Let's begin with the target, a PilZ domain-containing protein from the bacterium Zooshikella; PilZ domains are best known for sensing the bacterial messenger cyclic di-GMP. Our binder is an antibody Fv, a heavy chain variable domain (HC) paired with a light chain one (LC). Nobody has measured binding here: every structure and every effect I describe comes out of a structure prediction model.

The target sequence: MNDRRKEQRISIAQPLEVYDVHTEHKLGSLVDLSYSGFMLLTTQSISPSRIFQCRLHLTDVPKEERTLNLGVECLWATPSNAPTLFWAGFHIIDISESAQSALEQFIDAHSEAYQTSESNS

The starting binder, HC then LC: VH: QVQLVQSGAEVKKPGASVKVSCRASGYTVAGHQNSWVRQAPGQGLEWMGWIWALYDIIDYSQKLQGRVTMTTDTSTNTVYMELRTLQSDDTAVYYCARNPLPPFSSPGPEGMDVWGQGTTVTVSS VL: DVVMTQSPLSLPVTLGQPASISCRSSQSLLQPNGNTSLNWFQQGPGQSPRRLIYKVSDRTSGVPDRFSGSGSGTDFTLKISRVEAEDVGVYYCMQDSHSPSTFGGGTKVEIK

Here is the predicted structure of the unmutated complex.
């Protein structure tokens, strides 16, 4: 089902960074990724509801599709159990069709069973 | 499906070092925090630290700072813990454990969900 | 560091009866987003620890529903609604809300 694909997440096995397009600073390091959102490890606490224009550089996809431009909204942030670091969850709210296709291709190529959420049955 | 298999028991003399291995299957060790916890005979659990190799982040307990080193080998999907300058009170069972990533729907740290079988280290003169 | 205090240290129980274990923290475990990272582990005789409960009240997959967790702030409880023989062992609480993670001292559960 579409909702099950949307909830399907992959954990990251190689370093992938997300940059804030406006400031050109690293927003955070990618921890997991799905068709509709991602979780970052950040050095700053990000306020929920903040919106970012982001750039994500993928690996293992054709070069012309490796750079994704995304509009995202921060849904939550919480201190991690790593000192001075936070987990922050983001919802993708703006993405081109070509970027969406590249994102889905990347996820499908790296799909393994991700630890299920409590709502998965 | 997710498993952690540790190296065998070790007997050491004071002043020596020990390096315990923890081989993972069912997940990529570099992409998770992996903790080490020890338990002296008849005692409780003591957190030693964790490593999150993908991000080059390591956090050691203050008590062990300077004597402990945690590393990973991505080619074998293995985490290592080395404890140096062993004393008799380092006699313990040493466990590796995975810290899961929180699900997106329920943010926040979750405790170690998969544990290795333990490695007994005995330090005696 | 956050100090975690368990009581009782030893808990003799009768098969089929309820049991309760208390865990208190030296500071609030409530995080800014409203979550509380308080875990319960069981260690059977000669076994590795296994996680029973995380985030105060969530059961790990495969843990029987006779185990339940509750509490908030600094006070937390693990309950076993009907003790079975396999429930013997030592129970530990652990907090992850503050760095570093810290364990309680343990509660030994044994059958009378």
């Amino acid at each position: 089902m579409n909702d099950r694909r949307k909830e399907q997440r992959i954990s990251i096995a190689q370093p992938l960074e997300v940059y804030d397009v406006h400031t050109e600073h690293k927003l955070g390091s990618l921890v997991d990724l799905s068709y509709s959102g991602f979780m970052l490890l950040t050095t700053q606490s990000i306020s929920p509801s903040r919106i970012f224009q982001c750039r994500l550089h993928l690996t293992d996809v054709p070069k012309e599709e490796r750079t994704l431009n995304l509009g995202v909204e921060c849904l939550w942030a919480t201190p991690s159990n790593a000192p001075t670091l936070f987990w922050a969850g983001f919802h993708i709210i703006d993405i081109s069709e070509s970027a969406q296709s590249a994102l889905e291709q990347f996820i499908d190529a790296h799909s393994e069973a991700y630890q299920t959420s409590e709502s998965n049955s | 499906q997710v498993q952690l298999v540790q190296s065998g028991a070790e007997v050491k003399k004071p002043g020596a070092s020990v390096k315990v291995s923890c081989r993972a299957s069912g997940y990529t060790v570099a992409g998770h925090q992996n903790s080490w916890v020890r338990q002296a005979p008849g005692q409780g659990l003591e957190w030693m630290g964790w490593i999150w190799a993908l991000y080059d982040i390591i956090d050691y307990s203050q008590k062990l700072q300077g004597r402990v080193t945690m590393t990973t080998d991505t080619s074998t999907n293995t985490v290592y813990m080395e404890l140096r300058t062993l004393q008799s009170d380092d006699t313990a069972v040493y466990y590796c454990a995975r810290n899961p990533l929180p699900p997106f729907s329920s943010p926040g740290p979750e405790g170690m969900d998969v544990w290795g079988q333990g490695t007994t280290v005995t330090v005696s003169s | 560091d956050v100090v975690m205090t368990q009581s009782p240290l030893s808990l003799p129980v009768t098969l089929g009866q309820p049991a309760s274990i208390s865990c208190r923290s030296s500071q609030s475990l409530l995080q800014p987003n409203g979550n509380t990272s308080l875990n319960w582990f069981q260690q059977g005789p000669g076994q590795s620890p296994r996680r029973l409960i995380y985030k105060v009240s969530d059961r790990t997959s495969g843990v029987p529903d006779r185990f339940s967790g509750s509490g908030s702030g600094t006070d937390f409880t693990l309950k076993i609604s009907r003790v079975e023989a396999e429930d013997v062992g030592v129970y530990y609480c652990m907090q992850d809300s503050h760095s570093p993670s810290t364990f309680g001292g343990g509660t030994k559960v044994e059958i009378k």

I number residues sequentially along each chain, so these are not the standard antibody numbers.

Here is how the starting design sits in the model. The HC does most of the work. In its second loop, Trp50 lies against the target's Asn81 and Ala82, Trp52 against Val31, Leu41 and Trp87, and Leu54 against the stretch from Ile12 to Pro15. Tyr55 touches Ser29 and hydrogen-bonds to the backbone of Leu30. In the third loop, Pro102 meets Met39 and Trp87, while Phe104 has the widest reach, touching Arg9, Phe38, Leu75, Gly89 and Phe90. The LC adds a small contribution near Thr78 and Pro79. From here we try swaps, each time on the best design so far.

Our first candidate carries two swaps, HC leucine 54 to glutamate and HC proline 102 to arginine. Introducing them into the binder is predicted to decrease its affinity for the target by a large margin, so the starting design stays the best so far. Leu54 was resting on the target's Ile12, Ala13, Gln14 and Pro15, and Pro102 on Met39 and Trp87. With the swaps in, the model no longer places either residue with confidence. My inference is that charged side chains are a poor match for these largely greasy surroundings, though the pair can't tell us which swap hurts more.

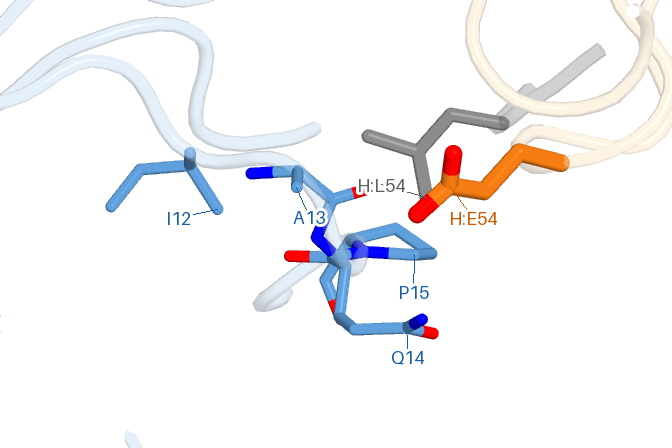
HC leucine 54 to glutamate, near target residues Ile12, Ala13, Gln14 and Pro15; the old side chain is gray, the new one orange and the target's residues blue. The close-ups each come from a single predicted structure, whose polar contacts are dashed; the discussion ignores those that don't recur across predictions.

Next, HC tyrosine 55 to phenylalanine together with HC proline 107 to phenylalanine. Should both be adopted, the target will be held more weakly, the model predicts, and we don't keep them. Phe55 gives up the hydrogen bond to the backbone of the target's Leu30, but it still touches Ser29 and picks up Val31 and Leu41. Phe107 stays against Trp76, as the proline did. The binder shifts, however, and HC Pro109 loses its contact with Trp87. The bulkier side chain at 107 may be crowding its surroundings, but the two swaps came together, so that is only a suspicion.

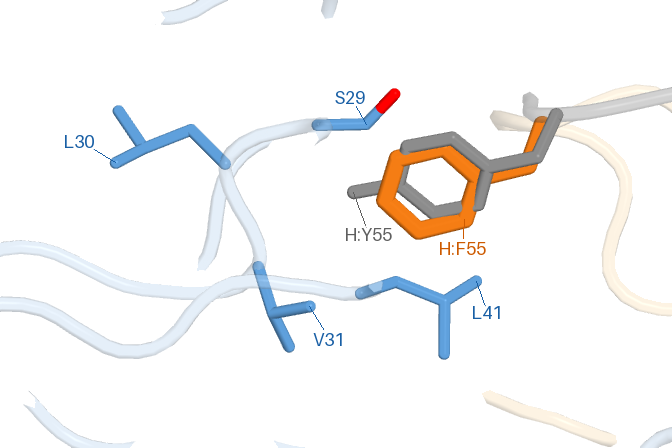
HC tyrosine 55 to phenylalanine, near target residues Ser29, Leu30, Val31 and Leu41.

Now two LC swaps, glutamine 31 to serine and aspartate 58 to proline. Introduce them and what you get is, by prediction, almost no shift in binding; the best design so far stands. Gln31 only grazes the target's Thr78 and Pro79, and Ser31 grazes Thr78 alone. Position 58 has no steady contact before or after. HC Asp59 does lose its touch on Pro83, apparently at little cost. The likely reason for the flat result is that neither LC residue was contributing much.

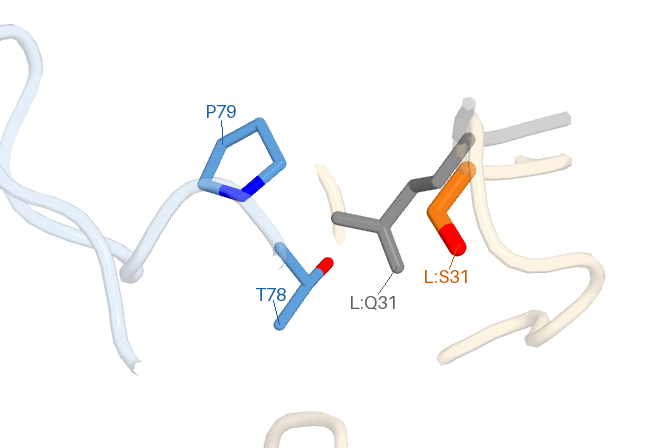
LC glutamine 31 to serine, near target residues Thr78 and Pro79.

The following candidate pairs HC phenylalanine 104 to tyrosine with LC serine 99 to asparagine. Flag on this pair: possible no-op for predicted affinity, and it isn't carried forward. Tyr104 keeps an aromatic ring against the target's Phe38, Leu75 and Phe90. It adds a hydrogen bond to the backbone of Ser36 and touches Ser36, Gly37 and His91, but lets go of Arg9 and Gly89. LC residue 99 stays at the margin, near Asn81 and Pro83, with either side chain. I'd guess that what tyrosine gains in polar contact, it pays for in lost packing.

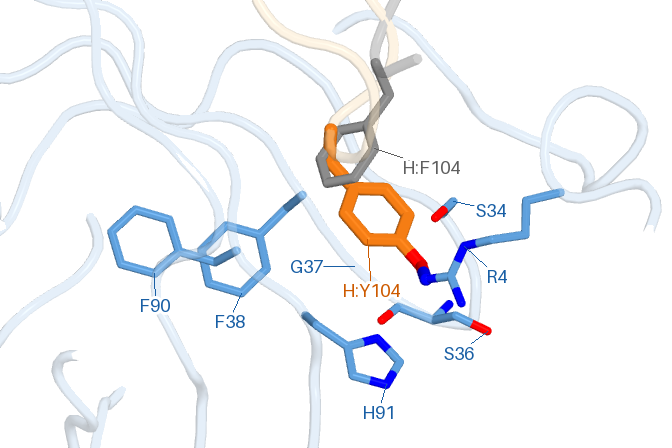
HC phenylalanine 104 to tyrosine, near target residues Arg4, Ser34, Ser36, Gly37, Phe38, Phe90 and His91.

Two of those positions come back: HC tyrosine 55 to arginine, with HC phenylalanine 104 to leucine. In this variant, recognition of the target is predicted to be far poorer than in the running best, so we leave it behind. Tyr55 had its contact with Ser29 and its bond to the backbone of Leu30, and Phe104 its broad contact around Phe38, Leu75 and Phe90. The model can't settle either replacement. Both swaps remove an aromatic ring, one for a charge and one for a smaller side chain, and that is a plausible reason for the loss, but we can't divide the blame.

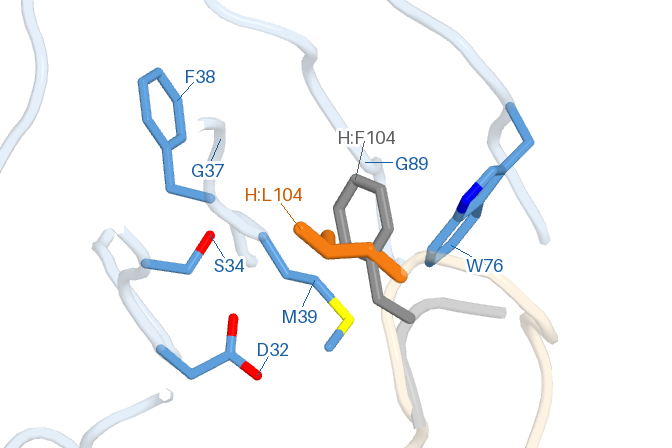
HC phenylalanine 104 to leucine, near target residues Asp32, Ser34, Gly37, Phe38, Met39, Trp76 and Gly89.

Here is a single swap, LC asparagine 33 to threonine. With it, the overall complex seems about as tightly bound, according to the prediction, and the best design so far doesn't change. Asn33 hydrogen-bonds to the target's Thr78; Thr33 gives that up and rests against the same residue instead. One modest contact replaces another, which may be why the two come out level.

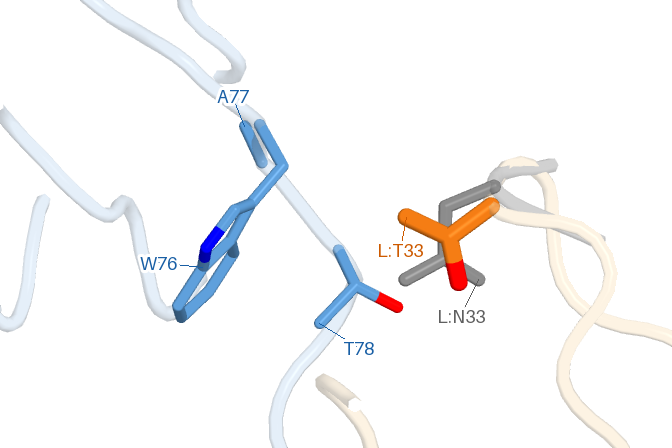
LC asparagine 33 to threonine, near target residues Trp76, Ala77 and Thr78.

Back to the HC, with tryptophan 50 to leucine and arginine 98 to glycine. Introducing these into the binder is predicted to decrease its affinity for the target sharply, so they are dropped. Trp50 had been lying against Asn81 and Ala82 of the target. Arg98 had no steady contact with it at all. Afterward, neither position is placed with confidence. Leucine is smaller than tryptophan and has no ring, so lost surface at 50 is a reasonable inference. The contacts can't say what removing Arg98 does.

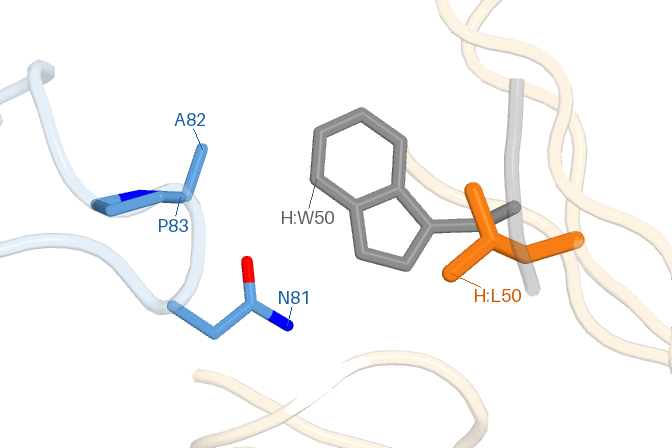
HC tryptophan 50 to leucine, near target residues Asn81, Ala82 and Pro83.

Another single swap, HC proline 103 to threonine. Should it be adopted, the target will be held much more tightly, the model predicts, and this becomes the best design so far. Pro103 had no steady contact, whereas Thr103 sits against the target's Arg9 and Asp32. The whole pose shifts as well. The backbone of HC Leu101 now hydrogen-bonds to Arg9, the backbone of HC Phe104 bonds to Asp32 rather than Trp76, and LC Asn33 reaches Trp76. HC Pro109 loses Trp87. A small polar side chain plausibly suits this charged pair better than proline does, and since the swap is alone, the gain belongs to it.

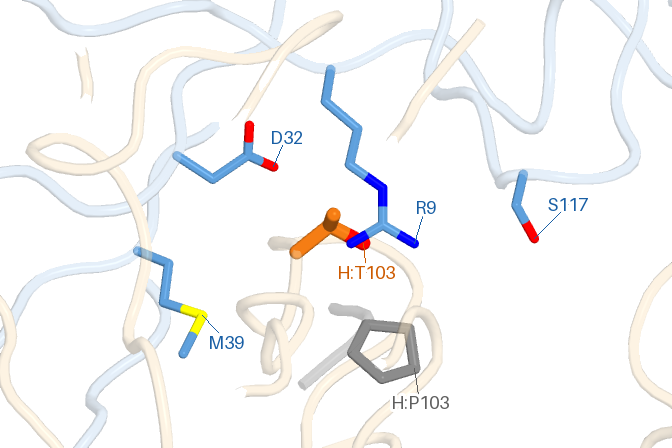
HC proline 103 to threonine, near target residues Arg9, Asp32, Met39 and Ser117.

On that new background we take HC alanine 30 to arginine and LC asparagine 33 to alanine. Introduce both and what you get is a predicted improvement in binding, a plain one, so both are carried forward. Ala30 had no steady contact; Arg30 hydrogen-bonds to the backbone of the target's Ala13. LC Ala33 keeps the contacts with Trp76 and Thr78 that asparagine had. Nearby, LC Asn35 gains a hydrogen bond to Thr78, while HC Leu101 loses its backbone bond to Arg9. Arginine is long and polar, so its new bond is a likely contributor, but the pair doesn't isolate it.

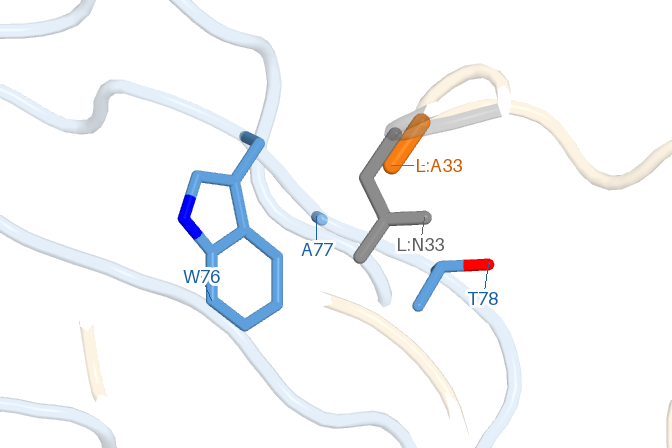
LC asparagine 33 to alanine, near target residues Trp76, Ala77 and Thr78.

HC tyrosine 55 to phenylalanine returns, now alongside HC serine 105 to aspartate. Flag on this pair: possible affinity gain, again a plain one by prediction, and it becomes the best design so far. Tyr55 was touching Pro15, Ser29 and Val31 and bonding to the backbone of Leu30. Phe55 loses the bond, keeps those three neighbors and adds Leu41. Asp105 only brushes Leu75 and Trp76. Elsewhere in the HC, Ile57 reaches Ala82, Pro102 reaches Trp76, and Phe104 trades Gly89 and Phe90 for Ser34. Extra greasy contact at 55 may help, but the same swap sat in a losing pair earlier, so its partner and the background matter.

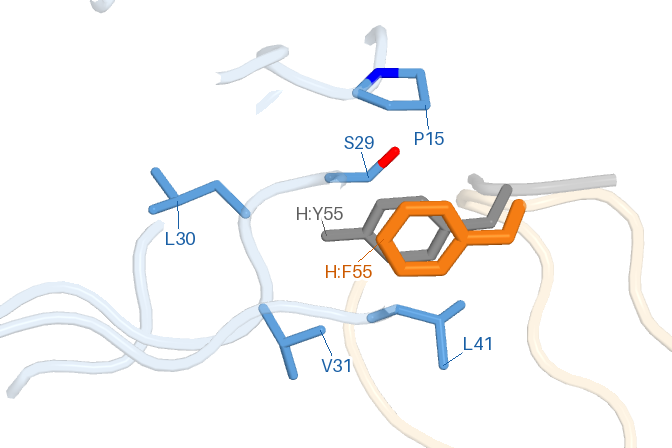
HC tyrosine 55 to phenylalanine, near target residues Pro15, Ser29, Leu30, Val31 and Leu41.

We return to two earlier positions with HC leucine 54 to threonine and HC proline 102 to threonine. In this variant, recognition of the target is predicted to be poorer than in the running best, so neither is kept. Thr54 hydrogen-bonds to the backbone of Ile12 and touches Ala13, Gln14 and Pro15, but it no longer rests against Ile12's side as leucine did. Thr102 holds on to Met39, Trp76 and Trp87, and its backbone bonds to Arg9. Farther off, HC Leu101 gains Ser11 and HC Phe104 regains Phe90 but loses Ser34; HC Thr103 loses Asp32, and LC Ala33 loses Trp76. Threonine is less greasy than leucine or proline, which may outweigh the new bonds.

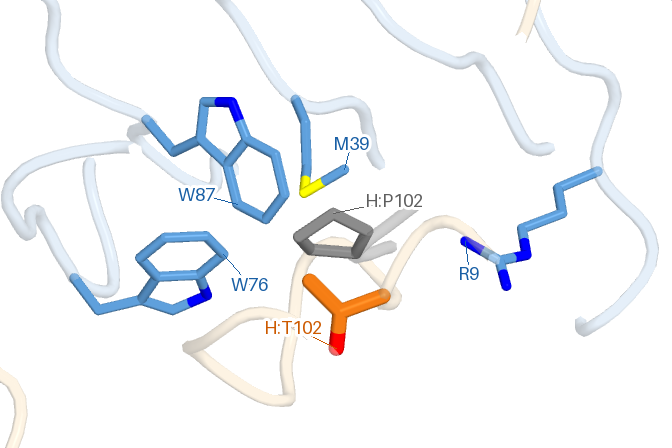
HC proline 102 to threonine, near target residues Arg9, Met39, Trp76 and Trp87.

Now the edge of the interface, with HC glycine 26 to tyrosine. With this swap, the overall complex seems roughly as tightly bound in the prediction, and we don't carry it forward. Gly26 makes only marginal contact with the target's Ala113 and Tyr114, and Tyr26 settles against Thr116. A larger side chain does find something to touch, but a single contact out here probably adds little.

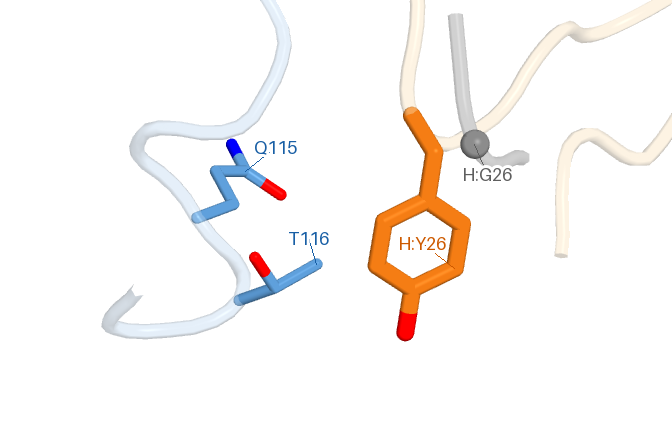
HC glycine 26 to tyrosine, near target residues Gln115 and Thr116.

The next candidate combines HC glutamate 110 to glutamine with LC asparagine 35 to serine. Introducing the pair is predicted to leave the binder's affinity for the target about unchanged, so the best design so far stays put. Position 110 has no steady contact with either side chain. LC Asn35 has only a marginal contact with Thr78 by this stage, and the shorter serine loses it. There was little here to lose, which fits the result.

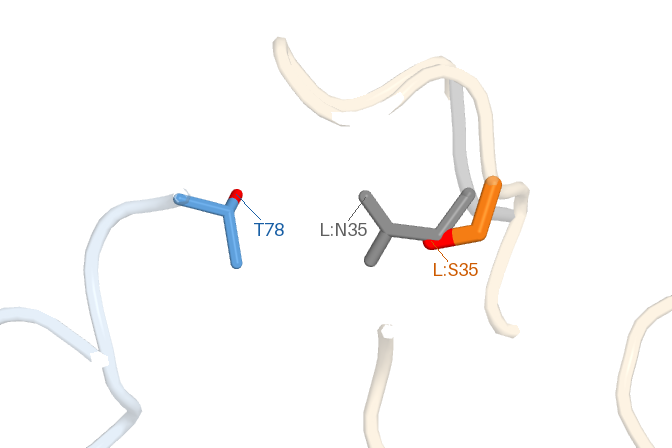
LC asparagine 35 to serine, near target residue Thr78.

HC glycine 26 comes up again, this time to asparagine. Should it be adopted, the target will be held about equally tightly, the model predicts, and the swap is not kept. The contact is marginal before, at Ala113 and Tyr114, and marginal after, at Tyr114 alone. Like tyrosine, asparagine seems to find too little at this edge to matter.

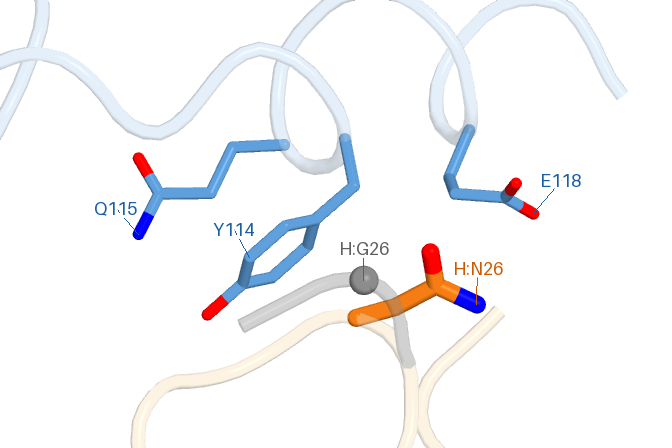
HC glycine 26 to asparagine, near target residues Tyr114, Gln115 and Glu118.

On the LC, serine 99 to isoleucine. Introduce it and what you get is little or no predicted shift in binding, so we stay with the best design so far. Ser99 only skims the target's Asn81, while Ile99 rests properly against Asn81 and Pro83. The added contact doesn't translate into a better prediction, perhaps because a greasy side chain gains little beside a polar asparagine.

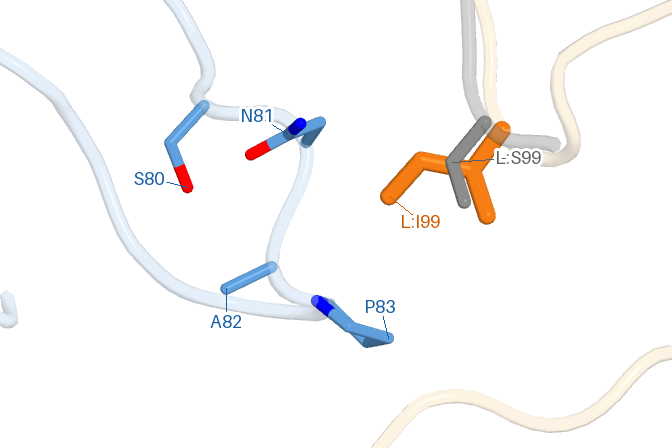
LC serine 99 to isoleucine, near target residues Ser80, Asn81, Ala82 and Pro83.

Then HC proline 109 to alanine with HC glutamate 110 to methionine. Flag on this pair: possible no-op for predicted affinity, and it is set aside. Ala109 still touches Trp87 as the proline did, and residue 110 still has no steady contact. The backbone of HC Thr28 picks up a hydrogen bond to the target's Glu112, while HC Thr103 loses Asp32. The direct contacts at the swapped positions hardly change, which probably explains the level outcome.

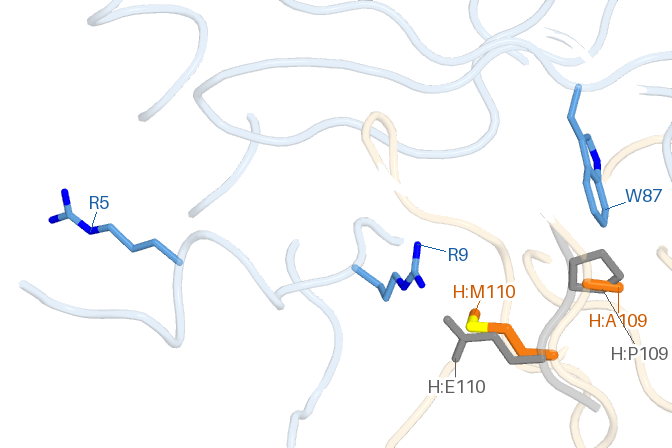
HC proline 109 to alanine and HC glutamate 110 to methionine, near target residues Arg5, Arg9 and Trp87.

Finally, HC glutamine 33 to arginine with HC leucine 54 to isoleucine. In this variant, recognition of the target is predicted to be poorer than in the running best, so both are left out. Arg33 keeps glutamine's hydrogen bond to Asn81 and also lies against it. Ile54 keeps Ile12 and Gln14, gains Ala13 and loses Pro15. HC Trp52 gains Trp87, and LC Asp96 gains hydrogen bonds to Asn81. Against that, HC Thr103 loses Asp32, HC Phe104 loses Ser34, and LC Ala33 loses Thr78. Isoleucine is as greasy as leucine but branches differently, so shape may matter at 54; still, the contacts don't settle it.

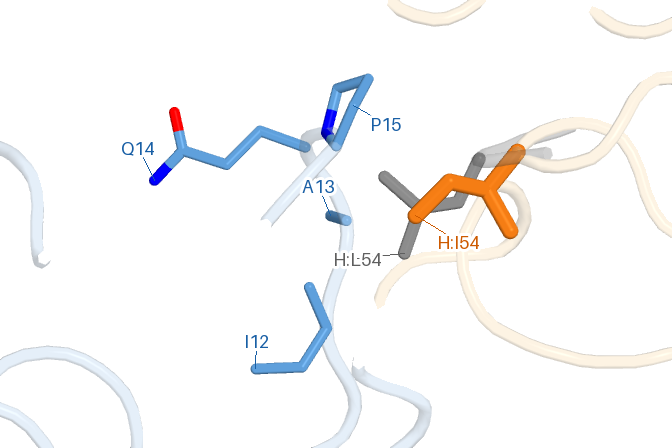
HC leucine 54 to isoleucine, near target residues Ile12, Ala13, Gln14 and Pro15.

So the best design overall is the one with five swaps: HC alanine 30 to arginine, HC tyrosine 55 to phenylalanine, HC proline 103 to threonine, HC serine 105 to aspartate and LC asparagine 33 to alanine. It is predicted to bind far better than the starting design, and the model is confident about its interface.

The final binder, HC then LC: VH: QVQLVQSGAEVKKPGASVKVSCRASGYTVRGHQNSWVRQAPGQGLEWMGWIWALFDIIDYSQKLQGRVTMTTDTSTNTVYMELRTLQSDDTAVYYCARNPLPTFDSPGPEGMDVWGQGTTVTVSS VL: DVVMTQSPLSLPVTLGQPASISCRSSQSLLQPAGNTSLNWFQQGPGQSPRRLIYKVSDRTSGVPDRFSGSGSGTDFTLKISRVEAEDVGVYYCMQDSHSPSTFGGGTKVEIK

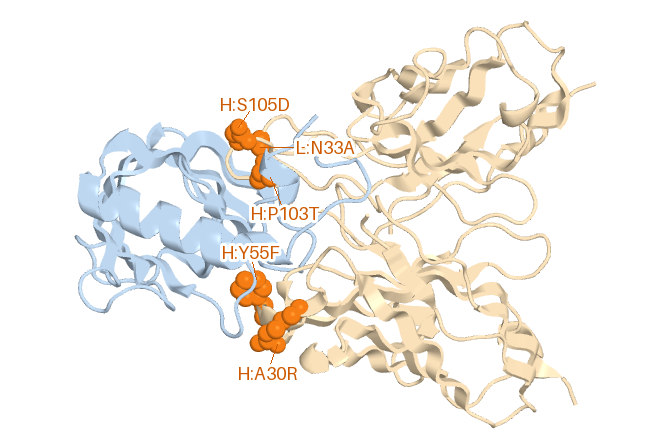
The whole final complex, with the target in pale blue, the binder in pale orange, and the side chains that differ from the start as orange spheres.

What does this target want from a binder? The predictions favor an HC-led interface on a greasy, aromatic surface around Val31, Met39, Leu41, Trp76 and Trp87, with polar contacts at its rim.

The clearest lesson is at HC 103, where threonine, tested alone, brings a large predicted gain beside Arg9 and Asp32. At HC 104, keep an aromatic ring: tyrosine comes out about level with phenylalanine, while leucine appears in a pair that fails badly. HC 55 also seems to want a ring. Phenylalanine there lands in one losing pair and one winning pair, and arginine only in a losing one. At HC 54, glutamate, threonine and isoleucine all sit in losing pairs, so leucine is the safe choice beside Ile12 and Pro15. Proline at HC 102 and tryptophan at HC 50 look worth keeping for the same reason, with the same doubt. Arginine at HC 30 is promising for its bond to the backbone of Ala13, though it was never tested alone.

The edges are forgiving. HC 26 and LC 31, 33, 35 and 99 accept changes with little predicted effect, even when a new side chain finds more to touch. So spend your effort on the central HC loops, be wary of putting charge into the greasy patch, and don't assume that an extra contact means a better binder.